# Nanobody substitutions against a 2'-5' RNA ligase family protein

A cysteine near the end of a helix lies at the centre of the modelled binding site on the target, a 2'-5' RNA ligase family protein. The helix carries several charged side chains, and the loop after it offers backbone groups for hydrogen bonding. The binder is a nanobody of 119 residues. All structures and outcomes described here are computational predictions, and none comes from an assay.

Target sequence: MYLVHTHLELPSGEELPQNIRALVRSAIVSRDLVEHVAVHPTPPSHLTLGFYLLTESLDEAEERAVRVCHRLLCDVPQLATARLTGAGVPLMPLAFAPHRVD

Starting nanobody: QVQLQESGGGLVQAGGSLRLSCAASGYDFSSLSMGWYRQAPGKEREFVAAINRRGNTNYADSVKGRFTISRDNAKNTVYLQMNSLKPEDTAVYYCAAKVLRGNTLSRYWGQGTQVTVSS

Computed backbone of the complex, before any changes:
């Protein structure tokens, strides 16, 4: 199982809705093949999504995270102005395997 | 490629109404996420309204209760009904579409239509 973070940013002067966690979780569908999504808003305008993914490789996990994130940008109107600014594994001490969660 | 053509702009008195239309072609319209943006002279383009493929909507706070976005998939058209217009609503209004093909998200813009609200 892999953990992949995606970073979303709204334009300057725009704010995340207070119910953003519920909006994101309700927009995830079974065909996204996401085991779990962690939603980390950093108000006013930044949102980190942590996707837990069962894939054969990290490259496949990152591709799926980006695809799901882009679908959310289409399907959650409250994210209409948001942009994907980054995707990858969480920053962690190298003593652990920060891109793999077992 | 997605092509977008706005219409319905013009000059209107404050307190009046206008309905903007945006015809989309070159893609399956039912798969598009649609929106309206506006740009006043000397200002950045700002979000007005969005509607997803299932008809769920969102609005900028400045237009909530006055503007309504809707879509007609049979006519490949998205609408913006603008009521209780104010001089501050004066801008070029742009239709926008988002298309997801595989892992690639593409954004498309219309040419814009002028809305002028006189006091």
């Amino acid at each position: 199982m892999y953990l992949v973070h995606t970073h979303l940013e709204l334009p300057s002067g725009e704010e995340l809705p207070q119910n953003i966690r519920a909006l994101v979780r309700s927009a995830i569908v079974s065909r996204d093949l996401v085991e779990h999504v962690a939603v980390h808003p950093t108000p006013p305008s930044h949102l980190t999504l942590g996707f837990y993914l069962l894939t054969e490789s990290l490259d496949e996990a990152e591709e799926r995270a980006v695809r799901v994130c882009h679908r959310l940008l289409c399907d959650v109107p409250q994210l209409a102005t948001a942009r994907l600014t980054g995707a990858g594994v969480p920053l962690m001490p190298l003593a652990f395997a920060p891109h793999r969660v077992d | 490629q997605v092509q977008l053509q706005e219409s319905g702009g013009g000059l209107v008195q404050a307190g009046g109404s206008l309905r903007l239309s945006c015809a989309a072609s070159g893609y399956d319209f039912s798969s598009l996420s649609m929106g309206w943006y506006r740009q006043a002279p000397g200002k950045e383009r700002e979000f007005v309204a969005a509607i997803n493929r299932r008809g769920n909507t969102n609005y900028a706070d400045s237009v909530k209760g006055r503007f309504t976005i809707s879509r007609d998939n049979a006519k490949n058209t998205v609408y913006l009904q603008m009521n209780s217009l104010k001089p501050e609503d004066t801008a070029v209004y742009y239709c926008a579409a988002k298309v997801l093909r595989g892992n690639t998200l593409s954004r498309y813009w219309g040419q814009g239509t002028q809305v002028t609200v006189s006091s």

Numbering is sequential along each chain and follows no antibody scheme. In the starting model, the binder's CDR1 meets the cysteine, target C74. CDR2 covers target D75, P77 and Q78, while CDR3 lies along the helix around target H70 and extends to A82. The binder's framework residues Y37 and F47 meet the target loop around A80 and T81.

## N to W at position 103

Applied to the starting design, N to W at position 103 is predicted to favor binding. This CDR3 residue keeps its backbone hydrogen bond to target H70, and the indole ring adds contact with target E63, R64 and R67. The gain plausibly comes from covering more of the helix, whose charged side chains have nonpolar stems. This design becomes the running best.

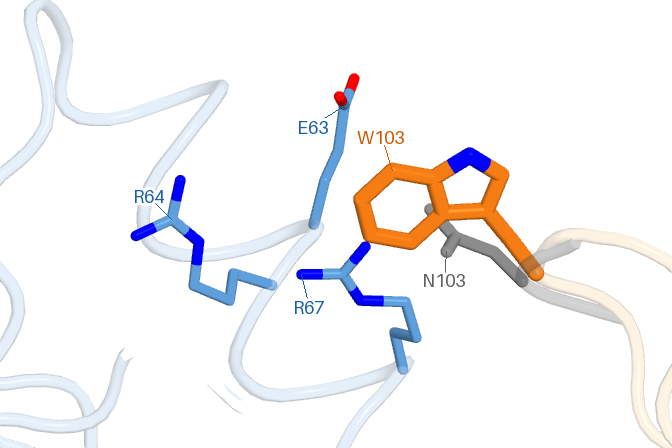
N to W at position 103 beside target E63, R64 and R67, with the old side chain gray, the new one orange and target residues blue. Dashes in these pictures mark polar contacts in a single prediction; the text counts only contacts that most of the models share.

## T to R at position 57 and L to I at position 105

The substitutions T to R at position 57 and L to I at position 105 greatly reduce predicted affinity. In the running best, binder T57 in CDR2 grazes target P77 and Q78, and binder L105 in CDR3 rests against target H70 and L73. The variant cannot be placed reliably on the target. Either the long, charged arginine or the altered branching of isoleucine could be responsible.

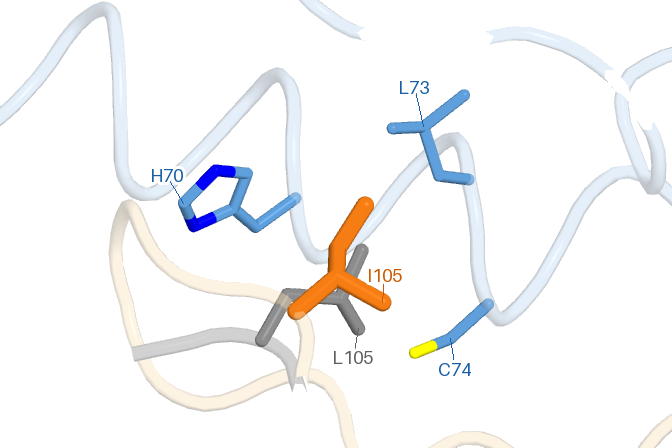
L to I at position 105, overlaid on the earlier pose, with target H70, L73 and C74.

## W to T at position 103 and S to Y at position 106

For W to T at position 103 with S to Y at position 106, the computed call is far worse. Binder W103 lies against the target helix, whereas binder S106, also in CDR3, makes no persistent contact. No dependable binding mode emerges for the variant, and this design alone cannot separate the two effects.

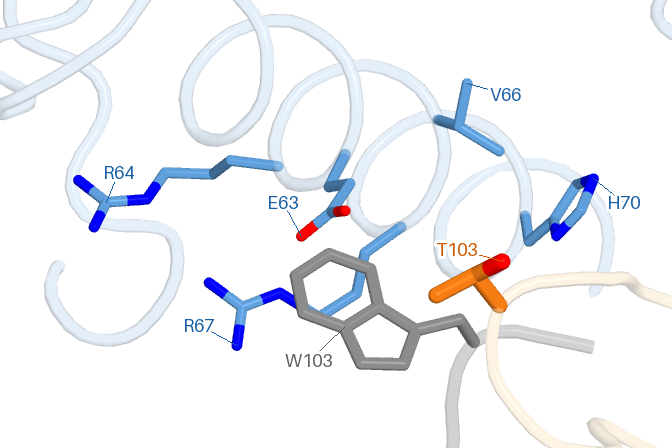
W to T at position 103, overlaid on the earlier pose, near target E63, V66, R67 and H70.

## R to S at position 53 and N to E at position 56

When R to S at position 53 and N to E at position 56 enter the running best, predicted binding is greatly weakened. In CDR2, binder R53 forms a salt bridge with target D75, and binder N56 brushes target P77. The variant's placement is uncertain. Removing a positive charge and adding a negative one may make this loop a poor partner for the aspartate.

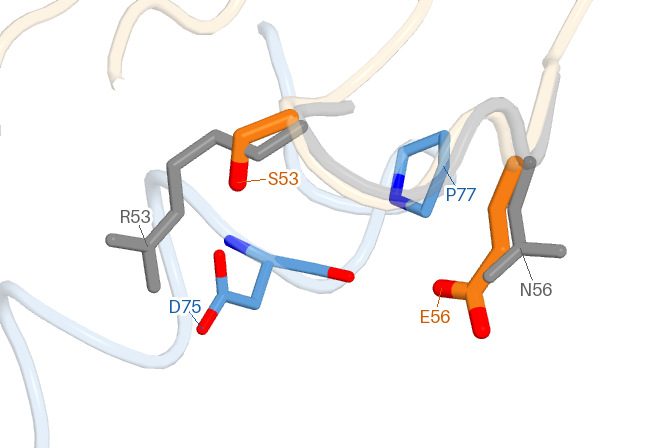
R to S at position 53 and N to E at position 56, overlaid on the earlier pose, with target D75 and P77.

## T to F at position 57 and K to F at position 98

Together, T to F at position 57 and K to F at position 98 amount to a large predicted setback. Binder T57 is peripheral, but binder K98 in CDR3 hydrogen-bonds to the backbone of target L73 and A80. A phenyl ring cannot donate such bonds, which may explain why no well-defined complex results, although position 57 could also contribute.

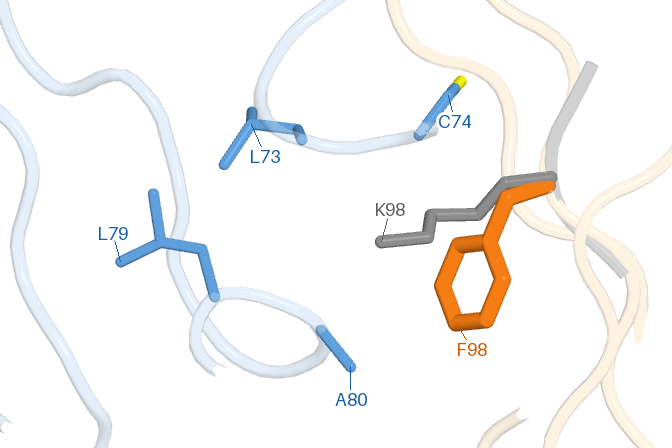
K to F at position 98, overlaid on the earlier pose, with target L73, C74, L79 and A80.

## N to L at position 58 and K to L at position 98

Applied to the running best, N to L at position 58 and K to L at position 98 strongly disfavor modelled binding. Binder N58 in CDR2 hydrogen-bonds to the backbone of target P77 and lies against P77 and Q78. Both substitutions thus replace a polar partner of the target backbone with hydrocarbon, a likely reason that the variant finds no reliable orientation.

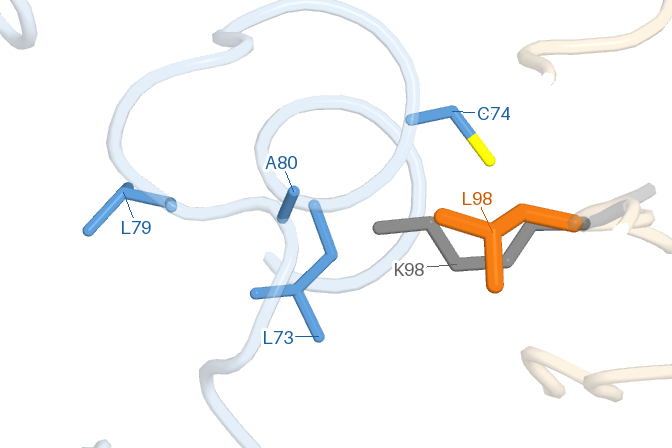
K to L at position 98, overlaid on the earlier pose, with target L73, C74, L79 and A80.

## L to H at position 100

The L to H substitution at position 100 sharply reduces predicted affinity. Binder L100 in CDR3 sits against target H70 and R71, and with histidine there the complex is no longer well defined. A rigid, polar ring may fit poorly beside the target's own histidine and arginine.

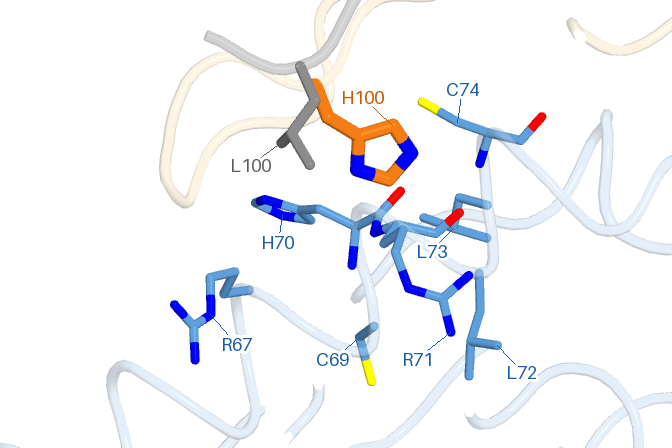
L to H at position 100, overlaid on the earlier pose, near target R67, H70, R71 and C74.

## R to V at position 107

For R to V at position 107, the computed call is no appreciable difference. Binder R107 in CDR3 hydrogen-bonds to the backbone of target A82 but sits near the like charge of target R83. Valine makes no lasting contact, so the lost bond and the relieved repulsion may offset each other. The running best keeps arginine.

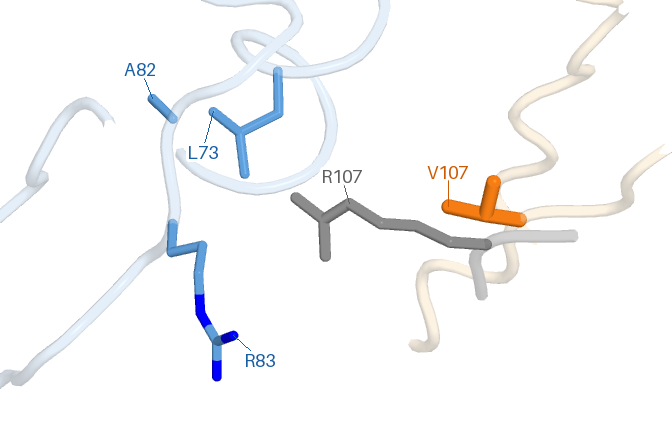
R to V at position 107, with target L73, A82 and R83.

## K to M at position 98

When K to M at position 98 is introduced into the running best, predicted binding is severely weakened. Methionine approximates the shape of lysine but lacks the ammonium group that bonds to the backbone of target L73 and A80, and the variant has no trustworthy placement. This substitution stands alone, so it points to the charged, hydrogen-bonding tip as the important feature.

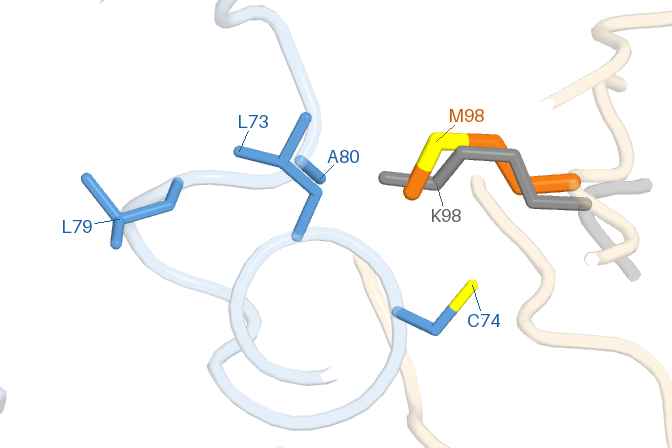
K to M at position 98, with target L73, C74, L79 and A80.

## S to W at position 33

S to W at position 33 is a large predicted setback. Binder S33 in CDR1 sits against target C74 and hydrogen-bonds to its backbone. With tryptophan, the model settles on no clear arrangement, probably because this central position has no room for an indole.

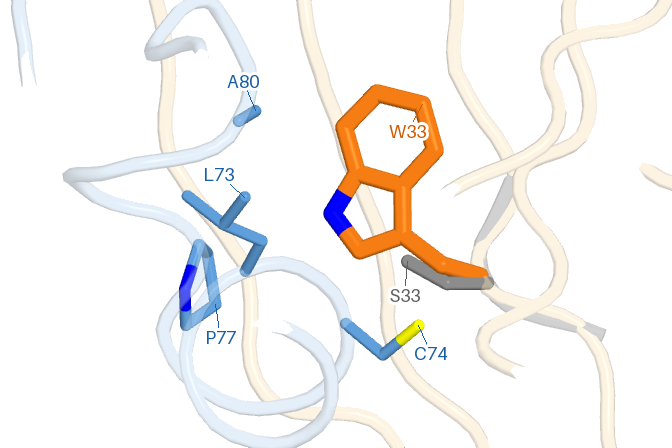
S to W at position 33, overlaid on the earlier pose, with target L73, C74, P77 and A80.

## L to M at position 105

Applied to the running best, L to M at position 105 strongly disfavors computed binding. Methionine retains leucine's contacts with target H70 and L73 and also reaches C74, so the contacts do not explain the loss. Leucine's shape or lower flexibility may matter here.

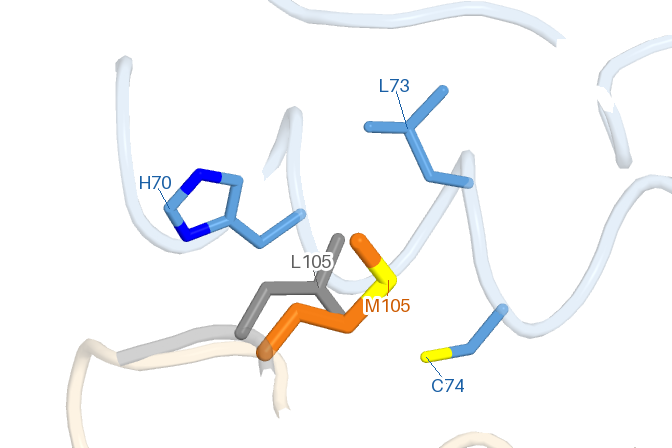
L to M at position 105, with target H70, L73 and C74.

## W to D at position 103 and R to Y at position 107

The substitutions W to D at position 103 and R to Y at position 107 are together about neutral with respect to predicted affinity. Binder D103 gives up contact with target E63 and R64, but forms a salt bridge with R67 and keeps the backbone bond to H70. Binder Y107 only skims target L73 and A82, losing both the hydrogen bond and the charge near R83. Gains and losses may cancel, and the running best is unchanged.

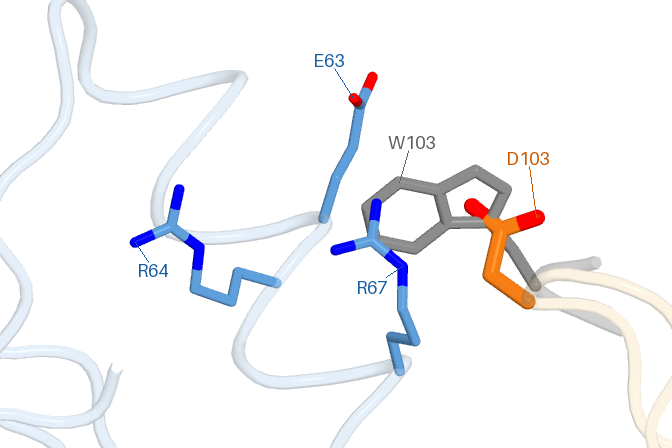
W to D at position 103, with target E63, R64 and R67.

## K to L at position 98 and W to D at position 103

For K to L at position 98 with W to D at position 103, the computed call is far worse. The variant has no dependable position on the target. Aspartate is tolerated in the preceding design, so the likelier cause is the loss of the lysine's bonds to target L73 and A80.

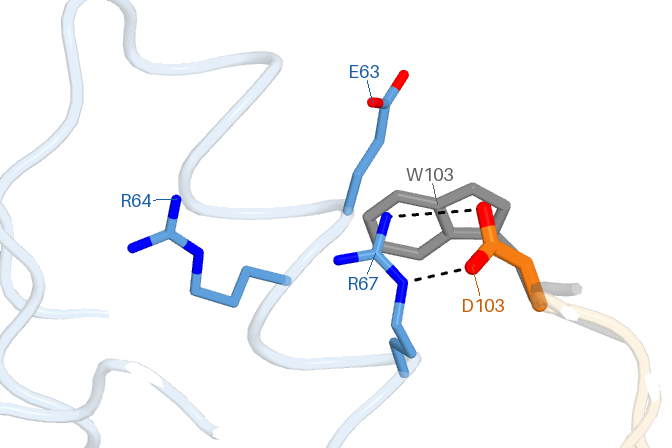
W to D at position 103, shown beside target E63, R64 and R67.

## S to A at position 33 and L to S at position 100

When S to A at position 33 and L to S at position 100 are introduced, predicted binding is improved. Binder A33 stays against target C74 without the serine's hydrogen bond, and binder S100 keeps contact with target H70 but not R71. These reduced contacts do not account for the gain. Smaller side chains may let the surfaces settle together, but neither substitution can be credited alone. Both are carried into the new running best.

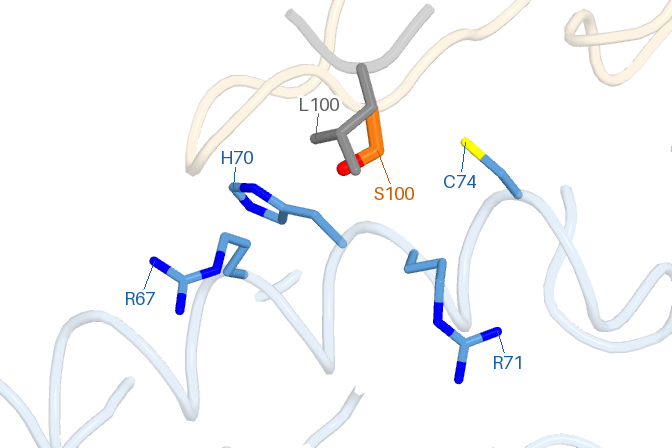
L to S at position 100, with target R67, H70, R71 and C74.

## W to T at position 103

W to T at position 103, now made alone, is a predicted improvement. In the running best, the ring of binder W103 by this stage rests only on target E63. Threonine contacts both E63 and V66 of the target and preserves the backbone bond to H70, while binder K98 gains contact with target C74. Its compact, methyl-bearing side chain plausibly suits the valine, and this design becomes the running best.

The earlier loss with this substitution may therefore reflect the accompanying tyrosine at position 106, although binder positions 33 and 100 also differ between the two designs.

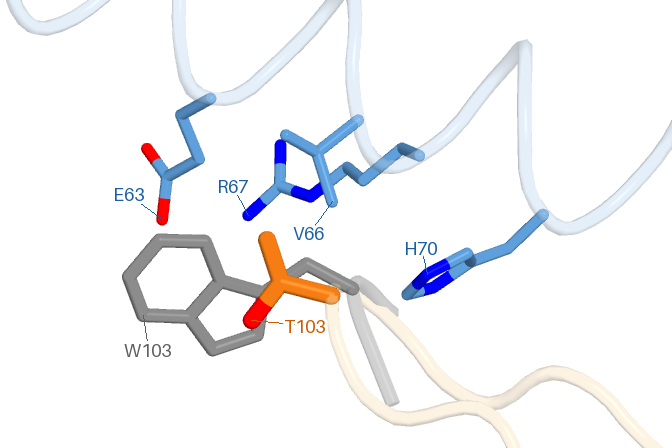
W to T at position 103, with target E63, V66, R67 and H70.

## A to H at position 33 and K to I at position 98

Applied to the running best, A to H at position 33 and K to I at position 98 strongly disfavor predicted binding. Binder A33 and K98 both touch target C74, and the variant cannot be positioned with any certainty. Added bulk at position 33 and lost hydrogen bonds at position 98 each fit earlier results, so either could suffice.

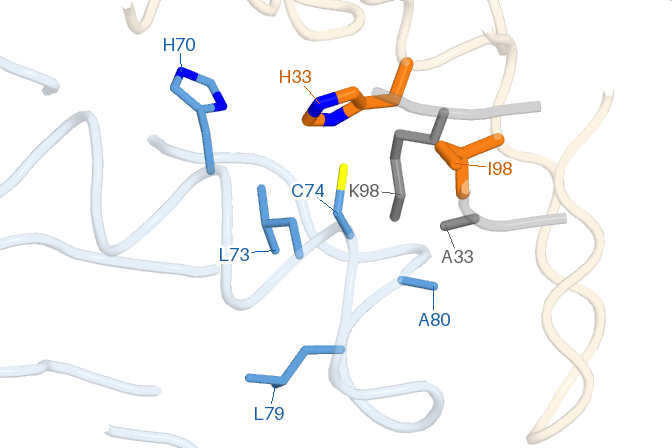
A to H at position 33 and K to I at position 98, near target H70, L73, C74 and A80.

## S to T at position 100 and G to I at position 102

The substitutions S to T at position 100 and G to I at position 102 greatly reduce computed affinity. Binder S100 lies against target H70, and binder G102 makes only glancing contact with target R67. The variant yields no convincing complex. Beta-branched residues may crowd the helix or restrict the CDR3 backbone, particularly in place of glycine, but their effects are not separated.

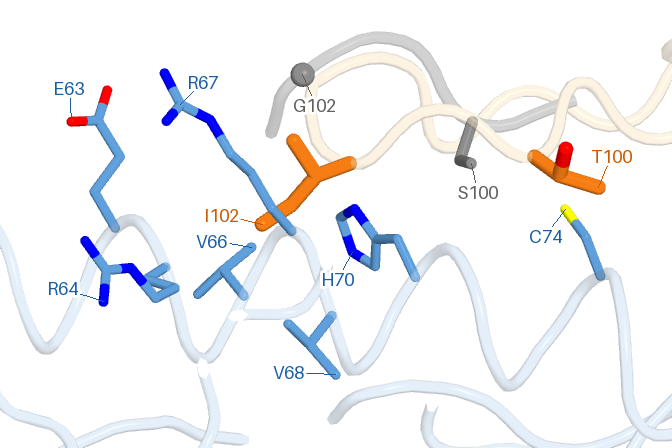
S to T at position 100 and G to I at position 102, overlaid on the earlier pose, near target V66, R67 and H70.

## What the target wants from a binder

The best design overall carries S to A at position 33, L to S at position 100 and N to T at position 103. It is predicted to bind far better than the starting nanobody, and its interface is modelled with confidence.

Final nanobody: QVQLQESGGGLVQAGGSLRLSCAASGYDFSSLAMGWYRQAPGKEREFVAAINRRGNTNYADSVKGRFTISRDNAKNTVYLQMNSLKPEDTAVYYCAAKVSRGTTLSRYWGQGTQVTVSS

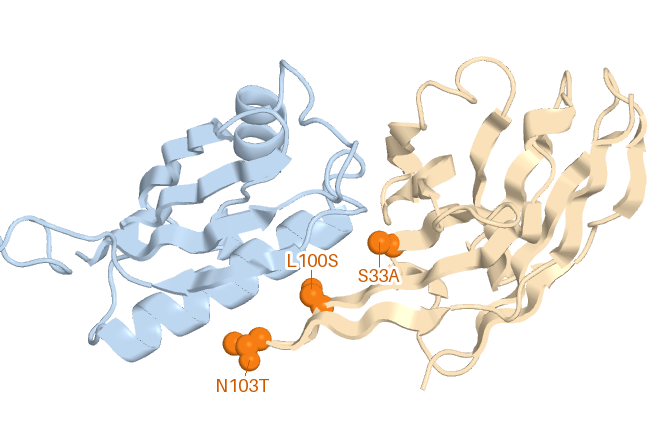
The whole final complex, with the target pale blue, the binder pale orange and the side chains that differ from the start as orange spheres.

The predictions favor a binder that fits closely around target C74 and hydrogen-bonds to the nearby backbone. The clearest preference is for lysine at binder position 98, which bonds to target L73 and A80. Along the helix, the favored combination is small residues at binder positions 33 and 100, threonine at 103 and leucine at 105.

In CDR2, the favored design retains R53 opposite target D75, with N52 and N58 bonding to the backbone of target D75 and P77. Binder A50 covers target P77, and binder Y37 and F47 cover target T81. None of these binder residues is varied alone, so their individual weight is uncertain. Binder position 107 appears tolerant of change.

The predictions disfavor nonpolar replacements for binder K98, bulky rings at position 33, histidine at 100 and methionine at 105. Paired substitutions also suggest caution about making CDR2 more negative or enlarging binder G102 and S106. At this site, side-chain fit appears to guide predicted affinity better than added contact alone.